The binder covers a mostly helical patch on a phosphoesterase from Megamonas, where several aspartates surround a small hydrophobic area.

Target sequence: MKIGIMSDSHHDLSAIDDAICLADDVDCWLHAGDSIDDAGYLADVSKKPVYAVPGNIDWFSTKPKEILVEIAGKKIFLTHGHKYNVKWTTKYLYEQASKLGADIIVYGHSHVGNEEHVNDKIIINPGSVSEPRDGLDPSFMIIDINNEKINLQRIFLK

Starting binder: SRLEERREEFQKRLAEARIRAFRFVKRNFPGEELSDEELDAIAERFFAPVREEIENEEELRLFRDRLERWRRLVRSYQ

The two are predicted to dock like this:
């Protein structure tokens, strides 16, 4: 099972297209917000299931601000993260996701890629597919879940 | 508006052509460095139907931009 993960695309449709091209073998996508309209575009163009949450720029969205989905036997908590102060710490995000029994925790907002391994949980931020703030190229991630093994790869757009 | 809907539809069709063209390269020429002539032939095959639908200068500029971006992505992938 391959899952594409992107965030903070900020209406950069060509960056979304690039990600779809590079990861055309994923089974589904997660979009961690900014913006929910971009997740709709991703679904329409990729023809894949997309799980998405609104970000801080999605002022009028009525969609749940965070969701817990089960894929390939893993519980994935998806949030934009802006309510958890993720630019400074992942502590509050980890605490909330742990209460919900998440195995994998996906957030965005900071535009900074991140991979943390804490107490058998994985906390990830794919970075911004459009406007990175970590001094690297735009990026997204792929999670590959096989026989309880999780492999994570950050893919950069050049 | 009707203009916004037209623009969005054209963008999606152009994106779909781009994705199909890139998939074709990945499946048929793995690990191969393609010449400009070979890329032009592939581009013609997949982008021509969208090119024939162009109705204005905005669509033409978008078409040219996405085609060039596709070429760059193929070069980067190889």
């Amino acid at each position: 099972m391959k899952i594409g993960i992107m965030s903070d695309s900020h209406h950069d449709l060509s960056a979304i297209d690039d990600a779809i091209c590079l990861a055309d073998d994923v089974d589904c996508w997660l979009h961690a917000g900014d913006s929910i309209d971009d997740a709709g575009y991703l679904a329409d163009v990729s023809k894949k299931p997309v799980y998405a949450v609104p970000g801080n720029i999605d002022w009028f969205s009525t969609k749940p601000k965070e969701i817990l989905v089960e894929i390939a036997g893993k519980k994935i908590f998806l949030t934009h993260g802006h309510k958890y102060n993720v630019k400074w710490t992942t502590k509050y995000l980890y605490e909330q996701a742990s209460k919900l029994g998440a195995d994998i925790i996906v957030y965005g907002h900071s535009h900074v890629g991140n991979e943390e391994h804490v107490n058998d949980k994985i906390i990830i931020n794919p970075g911004s597919v459009s406007e990175p703030r970590d001094g690297l190229d735009p990026s997204f991630m792929i999670i590959d879940i096989n026989n309880e093994k999780i492999n994570l790869q950050r893919i950069f757009l050049k | 508006s009707r203009l916004e809907e037209r623009r969005e539809e054209f963008q999606k069709r152009l994106a779909e052509a781009r994705i199909r063209a890139f998939r074709f390269v990945k499946r048929n020429f793995p690990g191969e460095e393609l010449s400009d002539e070979e890329l032009d032939a592939i581009a013609e095959r997949f982008f021509a139907p969208v090119r024939e639908e162009i109705e204005n200068e905005e669509e033409l500029r978008l078409f040219r931009d996405r085609l060039e971006r596709w070429r760059r992505l193929v070069r980067s992938y190889q």

The starting design, a 78-residue minibinder, meets this patch with helices 1 and 3. All structures and binding effects here come from prediction, so treat them as reasonable guesses rather than measurements. Edits are always in the binder, and each mutant is built from and compared with the best design so far, called the reference.

The first mutant combines E16K, R18E and R66S. Glu16 pairs with target Lys47, Arg18 pairs with target Asp17 and Asp18, and Arg66 rests against target Ser14. The set appears highly detrimental to predicted binding. The model finds no reliable placement, plausibly because both charge reversals put like charges face to face.

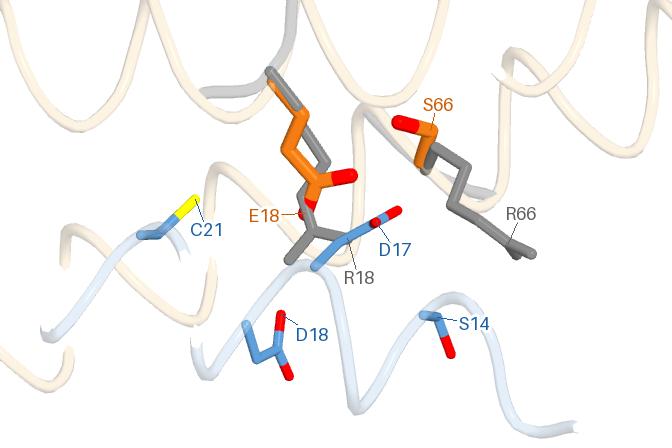
R18E and R66S overlaid on the earlier pose near target Ser14, Asp17 and Asp18, with old side chains gray, new ones orange and target residues blue. The close-ups each come from a single predicted structure, whose polar contacts are dashed; a bond that most other predictions lack is treated as absent in the text.

Next come Q11R, R18A and E58D. Gln11 grazes target Leu13 and Tyr41, Arg18 bridges the two aspartates, and Glu58 has no lasting partner. Predicted binding verdict: improved, and this becomes the reference. Arg11 lies against target Leu13, hydrogen bonds to Ser14 and Tyr41, and pairs with Asp17. Ala18 only brushes target Cys21, but binder Arg66 now reaches both aspartates. The new arginine network probably helps, though the edits are not separated.

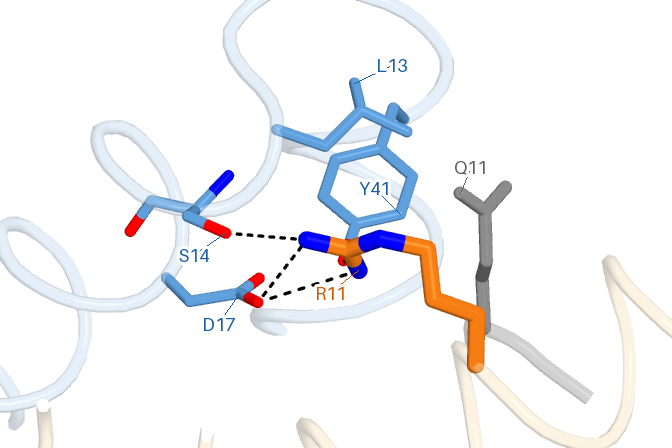
Q11R with target Leu13, Ser14, Asp17 and Tyr41.

L73I changes a helix 3 leucine that sits against target Asp18, Cys21 and Leu22. The mutant behaves as a severely compromised binder in the model. Ile73 keeps the first two contacts but loses Leu22. Isoleucine branches closer to the backbone, so shape seems to matter here as well as hydrophobicity.

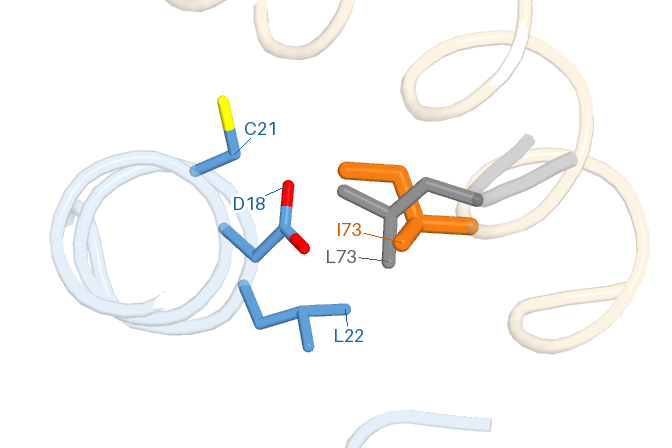
L73I with target Asp18, Cys21 and Leu22.

A15G removes a helix 1 methyl group that lightly touches target Asp17, Tyr41 and Val45. It appears beneficial to predicted binding and is carried forward. Gly15 has the same faint contacts, while binder Ile19 gains target Val45 and binder Lys26 pairs with target Asp24. Glycine usually costs helix stability, but here it may let the helix settle more snugly.

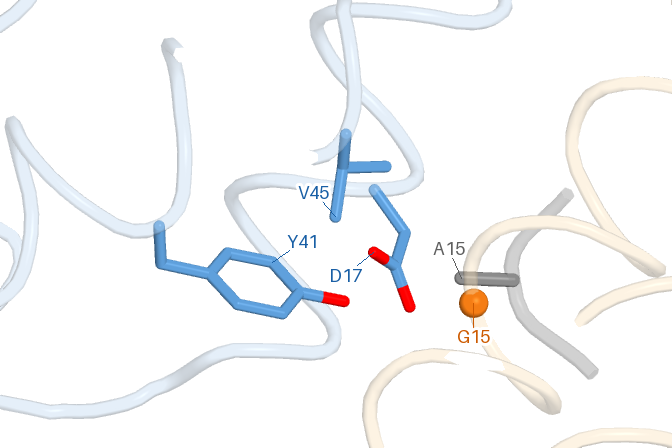
A15G with target Asp17, Tyr41 and Val45.

I19V shortens a side chain touching target Ile20, Cys21 and Val45. Computed binding verdict: steady, so the reference stays. Val19 loses Val45 but keeps the other two, which suggests that the extra contact is dispensable.

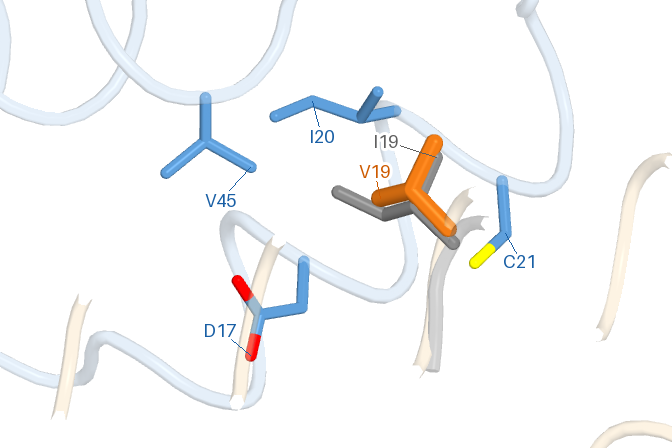
I19V with target Ile20, Cys21 and Val45.

E16L, K26A and L73H arrive together. Glu16 contacts target Val45 and Lys47, Lys26 holds target Asp24 and the Cys21 backbone, and Leu73 covers Asp18, Cys21 and Leu22. The mutant is modelled as a far poorer binder. The pose shifts, putting Leu16 on target His11 and Asp37, Ala26 on Asp44 and His73 on Tyr41, while binder Arg11 loses its polar contacts. Removing two salt bridges and a hydrophobic anchor probably leaves too little to hold the original position.

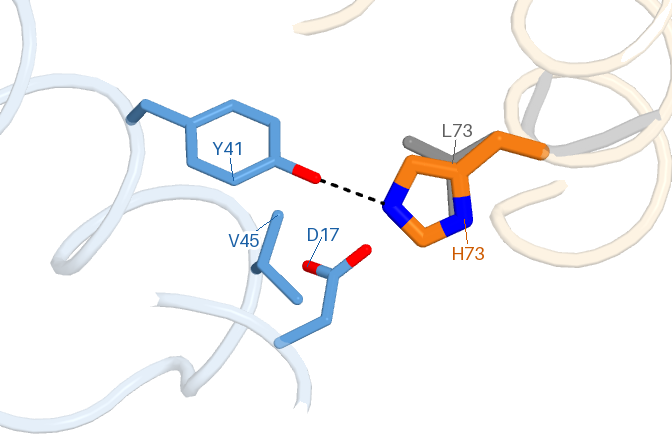
L73H with target Asp17, Tyr41 and Val45, the old binder overlaid on the new pose.

Another mutant carries F22V, R69Y and L73M. Phe22 and Leu73 share target Cys21 and Leu22, while Arg69 touches target Ser14 and pairs with Asp18. The combination appears very damaging to predicted binding. No trustworthy pose emerges, perhaps because the hydrophobic cluster is reshaped just as a salt bridge disappears.

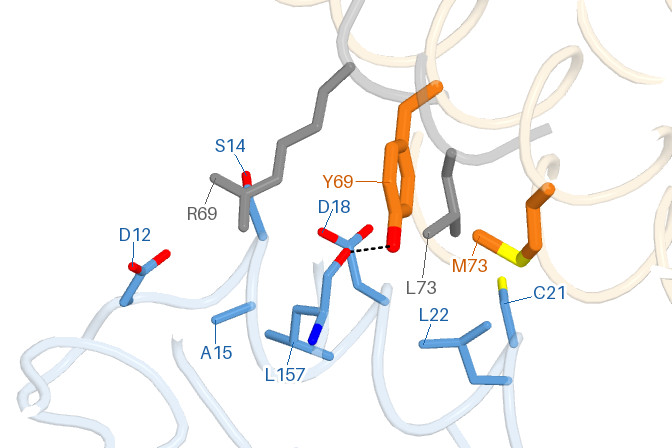
R69Y and L73M with target Ser14, Asp18, Cys21 and Leu22.

F22W, K26V and Y77W alter the phenylalanine over target Cys21 and Leu22, the lysine holding Asp24, and a tyrosine skimming Leu22. Predicted binding verdict: much worsened. Trp22 keeps both contacts and hydrogen bonds to the target's Cys21 backbone, but Val26 and Trp77 find no stable partner, and binder Arg11 loses its polar network. The larger ring may unseat helix 1, or the missing lysine may be responsible.

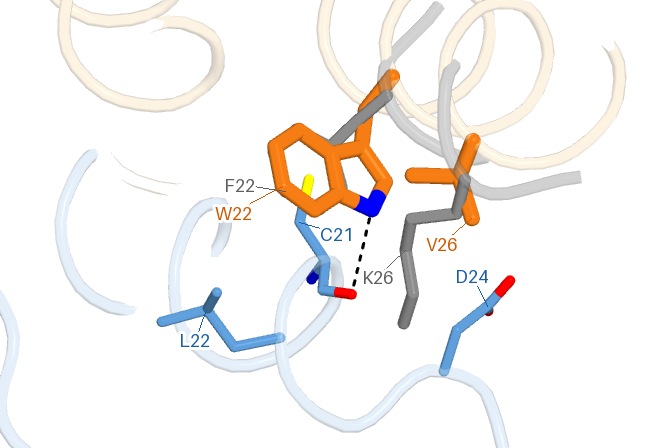
F22W and K26V with target Cys21, Leu22 and Asp24.

I19V returns alongside F22L and Y77N. Ile19 and Phe22 together cover target Ile20, Cys21, Leu22 and Val45, with Tyr77 at the edge of Leu22. The mutant behaves as a badly compromised binder in the model, which cannot place it with confidence. Since Val19 alone is tolerated, suspicion falls on the lost aromatic rings or on shrinking all three at once.

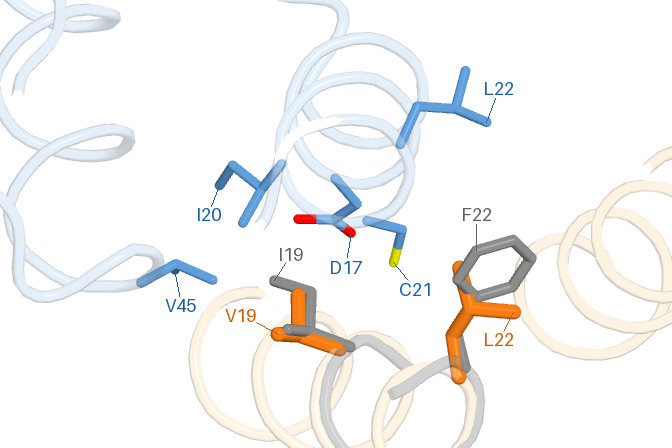
I19V and F22L with target Ile20, Cys21, Leu22 and Val45.

Now take R11Q, E16Q and Y77R. Arg11 engages target Leu13, Ser14, Asp17 and Tyr41, Glu16 meets Val45 and Lys47, and Tyr77 skims Leu22. The set appears detrimental to predicted binding. Gln11 keeps only Leu13 and Gln16 only Val45. Arg77 gains target Leu22 and a hydrogen bond to the Phe156 backbone, apparently too little to offset the lost polar contacts.

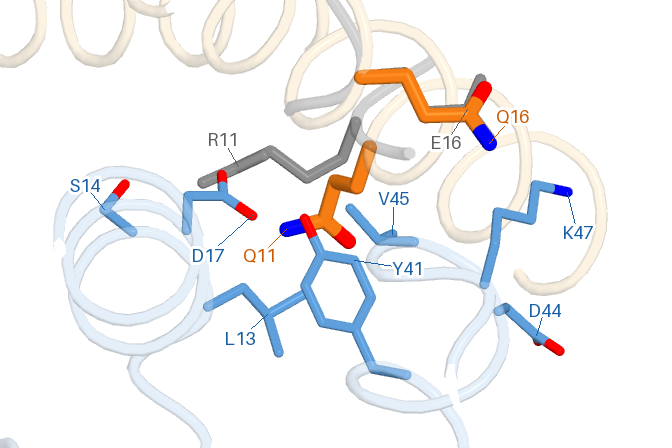
R11Q and E16Q with target Leu13, Ser14, Asp17, Tyr41, Val45 and Lys47.

I19K, R69H and L73A replace both aliphatic residues flanking target Cys21, plus an arginine paired with target Asp18. Modelled binding verdict: sharply worsened. There is no dependable pose to inspect, but lysine brings charge to a hydrophobic spot, alanine leaves a gap, and histidine is short and mostly neutral.

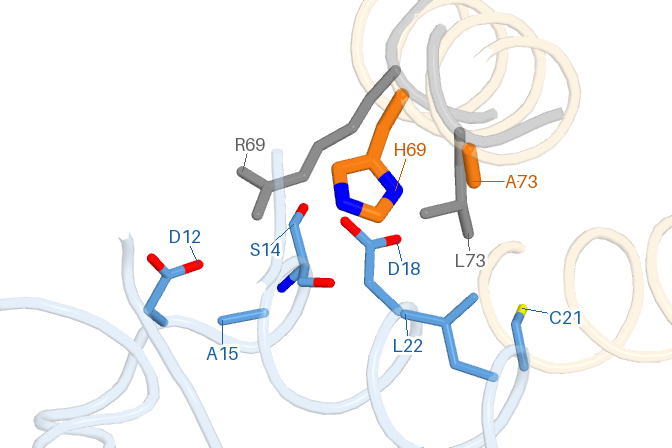
R69H and L73A overlaid on the earlier pose near target Ser14, Asp18, Cys21 and Leu22.

G15A, K26L and R69K change the glycine near target Asp17, Tyr41 and Val45, the lysine holding Asp24 and Cys21, and the arginine on Ser14 and Asp18. The mutant is predicted to bind far less well. Lys69 keeps the salt bridge and hydrogen bonds to Ser14. However, Leu26 only grazes its former partners, and Ala15, itself in faint contact, undoes an earlier gain. Those two edits look the likelier causes.

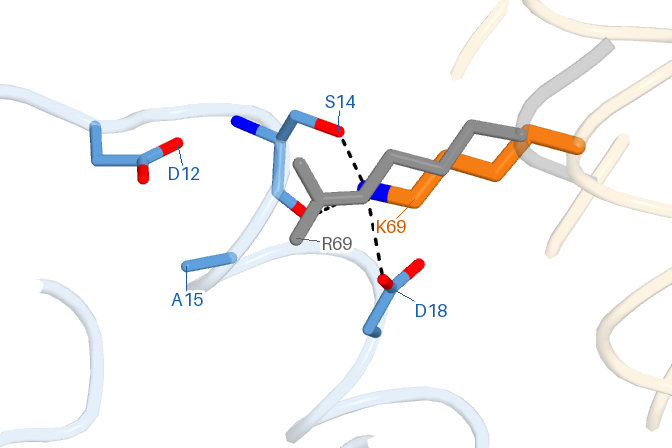
R69K with target Asp12, Ser14, Ala15 and Asp18.

G15R, E16R and L73R put arginines in place of the glycine near target Val45, the glutamate paired with Lys47, and the leucine on Cys21 and Leu22. They appear strongly detrimental to predicted binding, with no credible pose. Despite the target's acidity, these sites probably offer arginine only crowding, repulsion and a hydrophobic surface, respectively.

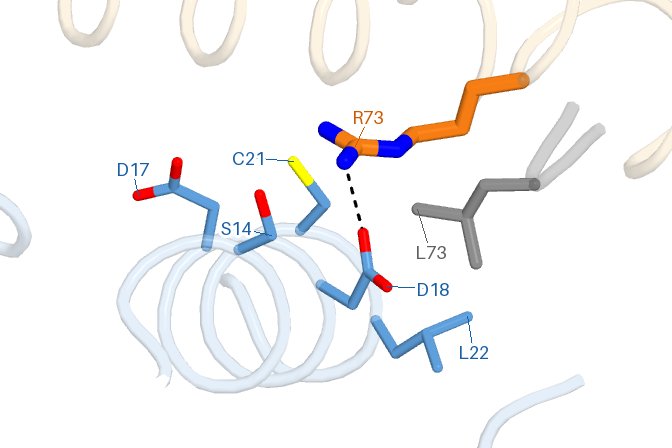
L73R with target Asp17, Asp18, Cys21 and Leu22.

F22I, W70F and L73Y change both residues covering target Cys21 and Leu22, along with a tryptophan that has no regular target contact. Computed binding verdict: greatly worsened. The placement is uncertain, suggesting that the aromatic and aliphatic side chains cannot simply trade places, though Phe70 might also disturb the binder's fold.

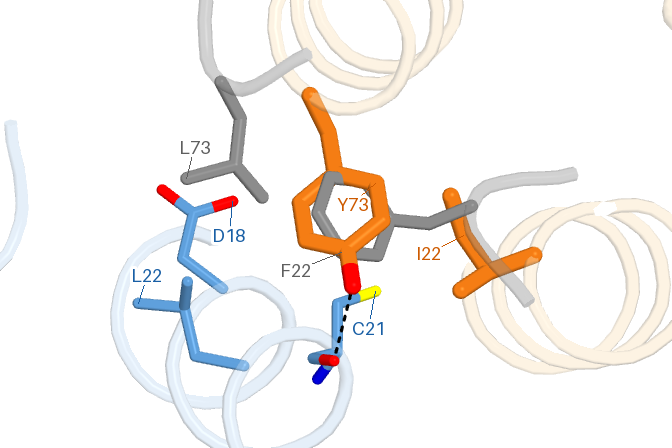
L73Y and F22I with target Asp18, Cys21 and Leu22.

R11N alone replaces the arginine spanning target Leu13, Ser14, Asp17 and Tyr41. The mutant behaves as a weaker binder in the model. Asn11 retains only Leu13, and binder Arg66 loses its salt bridge to target Asp18. Like glutamine, asparagine seems to lack the reach and charge this position needs.

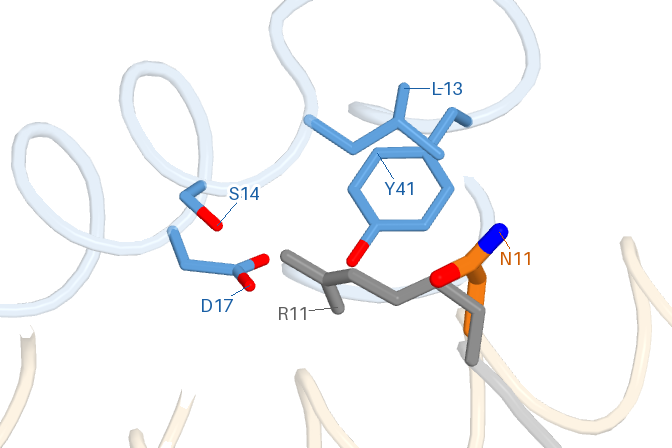
R11N with target Leu13, Ser14, Asp17 and Tyr41.

R11G, R23Y and R66Y remove three arginines, which pair respectively with target Asp17, with Asp24, and with both Asp17 and Asp18. The set appears highly detrimental to predicted binding. The model settles on no convincing pose, presumably because so much charge complementarity vanishes at once.

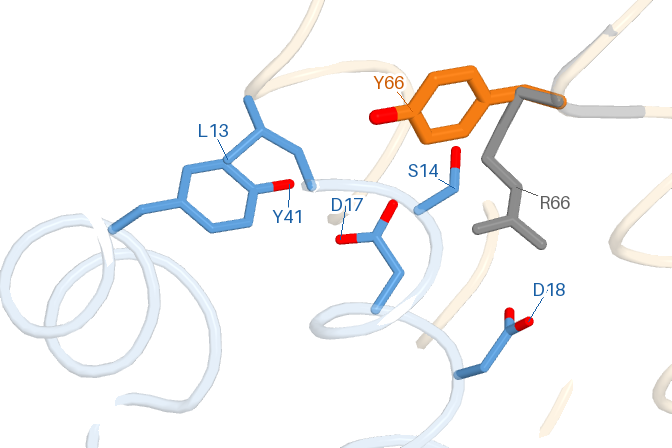
R66Y overlaid on the earlier pose near target Ser14, Asp17 and Asp18.

I19V also comes with R20A and R71I. Ile19 touches target Ile20, Cys21 and Val45, while neither arginine has a consistent target partner. Predicted binding verdict: improved, making this the reference. Val19 keeps Ile20 and Cys21, and Ala20 and Ile71 stay out of the interface. Since I19V alone changes little, the other edits probably contribute, but the contacts do not explain how.

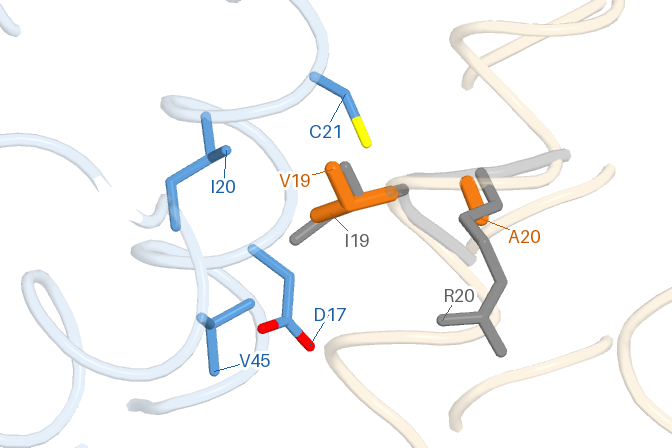
I19V and R20A with target Asp17, Ile20, Cys21 and Val45.

That mutant is the best overall, carrying Q11R, A15G, R18A, I19V, R20A, E58D and R71I. Its modelled interface is confident, and it is predicted to bind far better than the start.

Final binder: SRLEERREEFRKRLGEAAVAAFRFVKRNFPGEELSDEELDAIAERFFAPVREEIENEDELRLFRDRLERWIRLVRSYQ

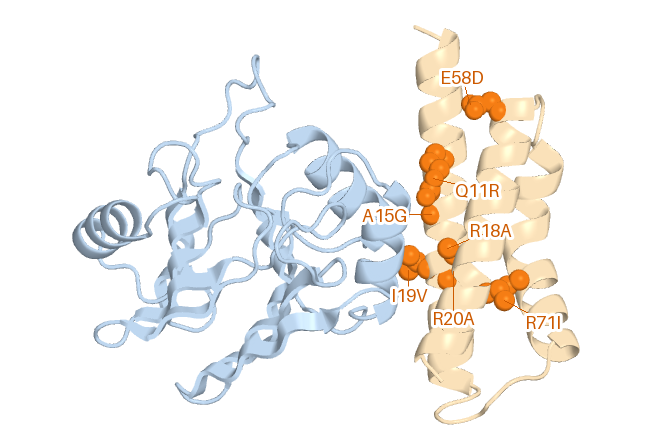
The final complex, with the target pale blue, the binder pale orange and side chains that differ from the start as orange spheres.

So what does this target want? The predictions favor a closely fitted hydrophobic center over target Ile20, Cys21 and Leu22, made of binder Leu73, Phe22 and either valine or isoleucine at 19, with glycine preferred to alanine at 15. Around it they favor matched charges: Arg11, Arg66 and Arg69 for target Asp17 and Asp18, Arg23 and Lys26 for target Asp24, Lys12 for target Asp44, and Glu16 for target Lys47. Single edits support Arg11, Gly15 and Leu73, while most other preferences rest on combined edits or contacts alone. The predictions argue against reshaping Leu73 even to its isomer, shortening Arg11, putting charge in the hydrophobic center, or stripping salt bridges from its rim.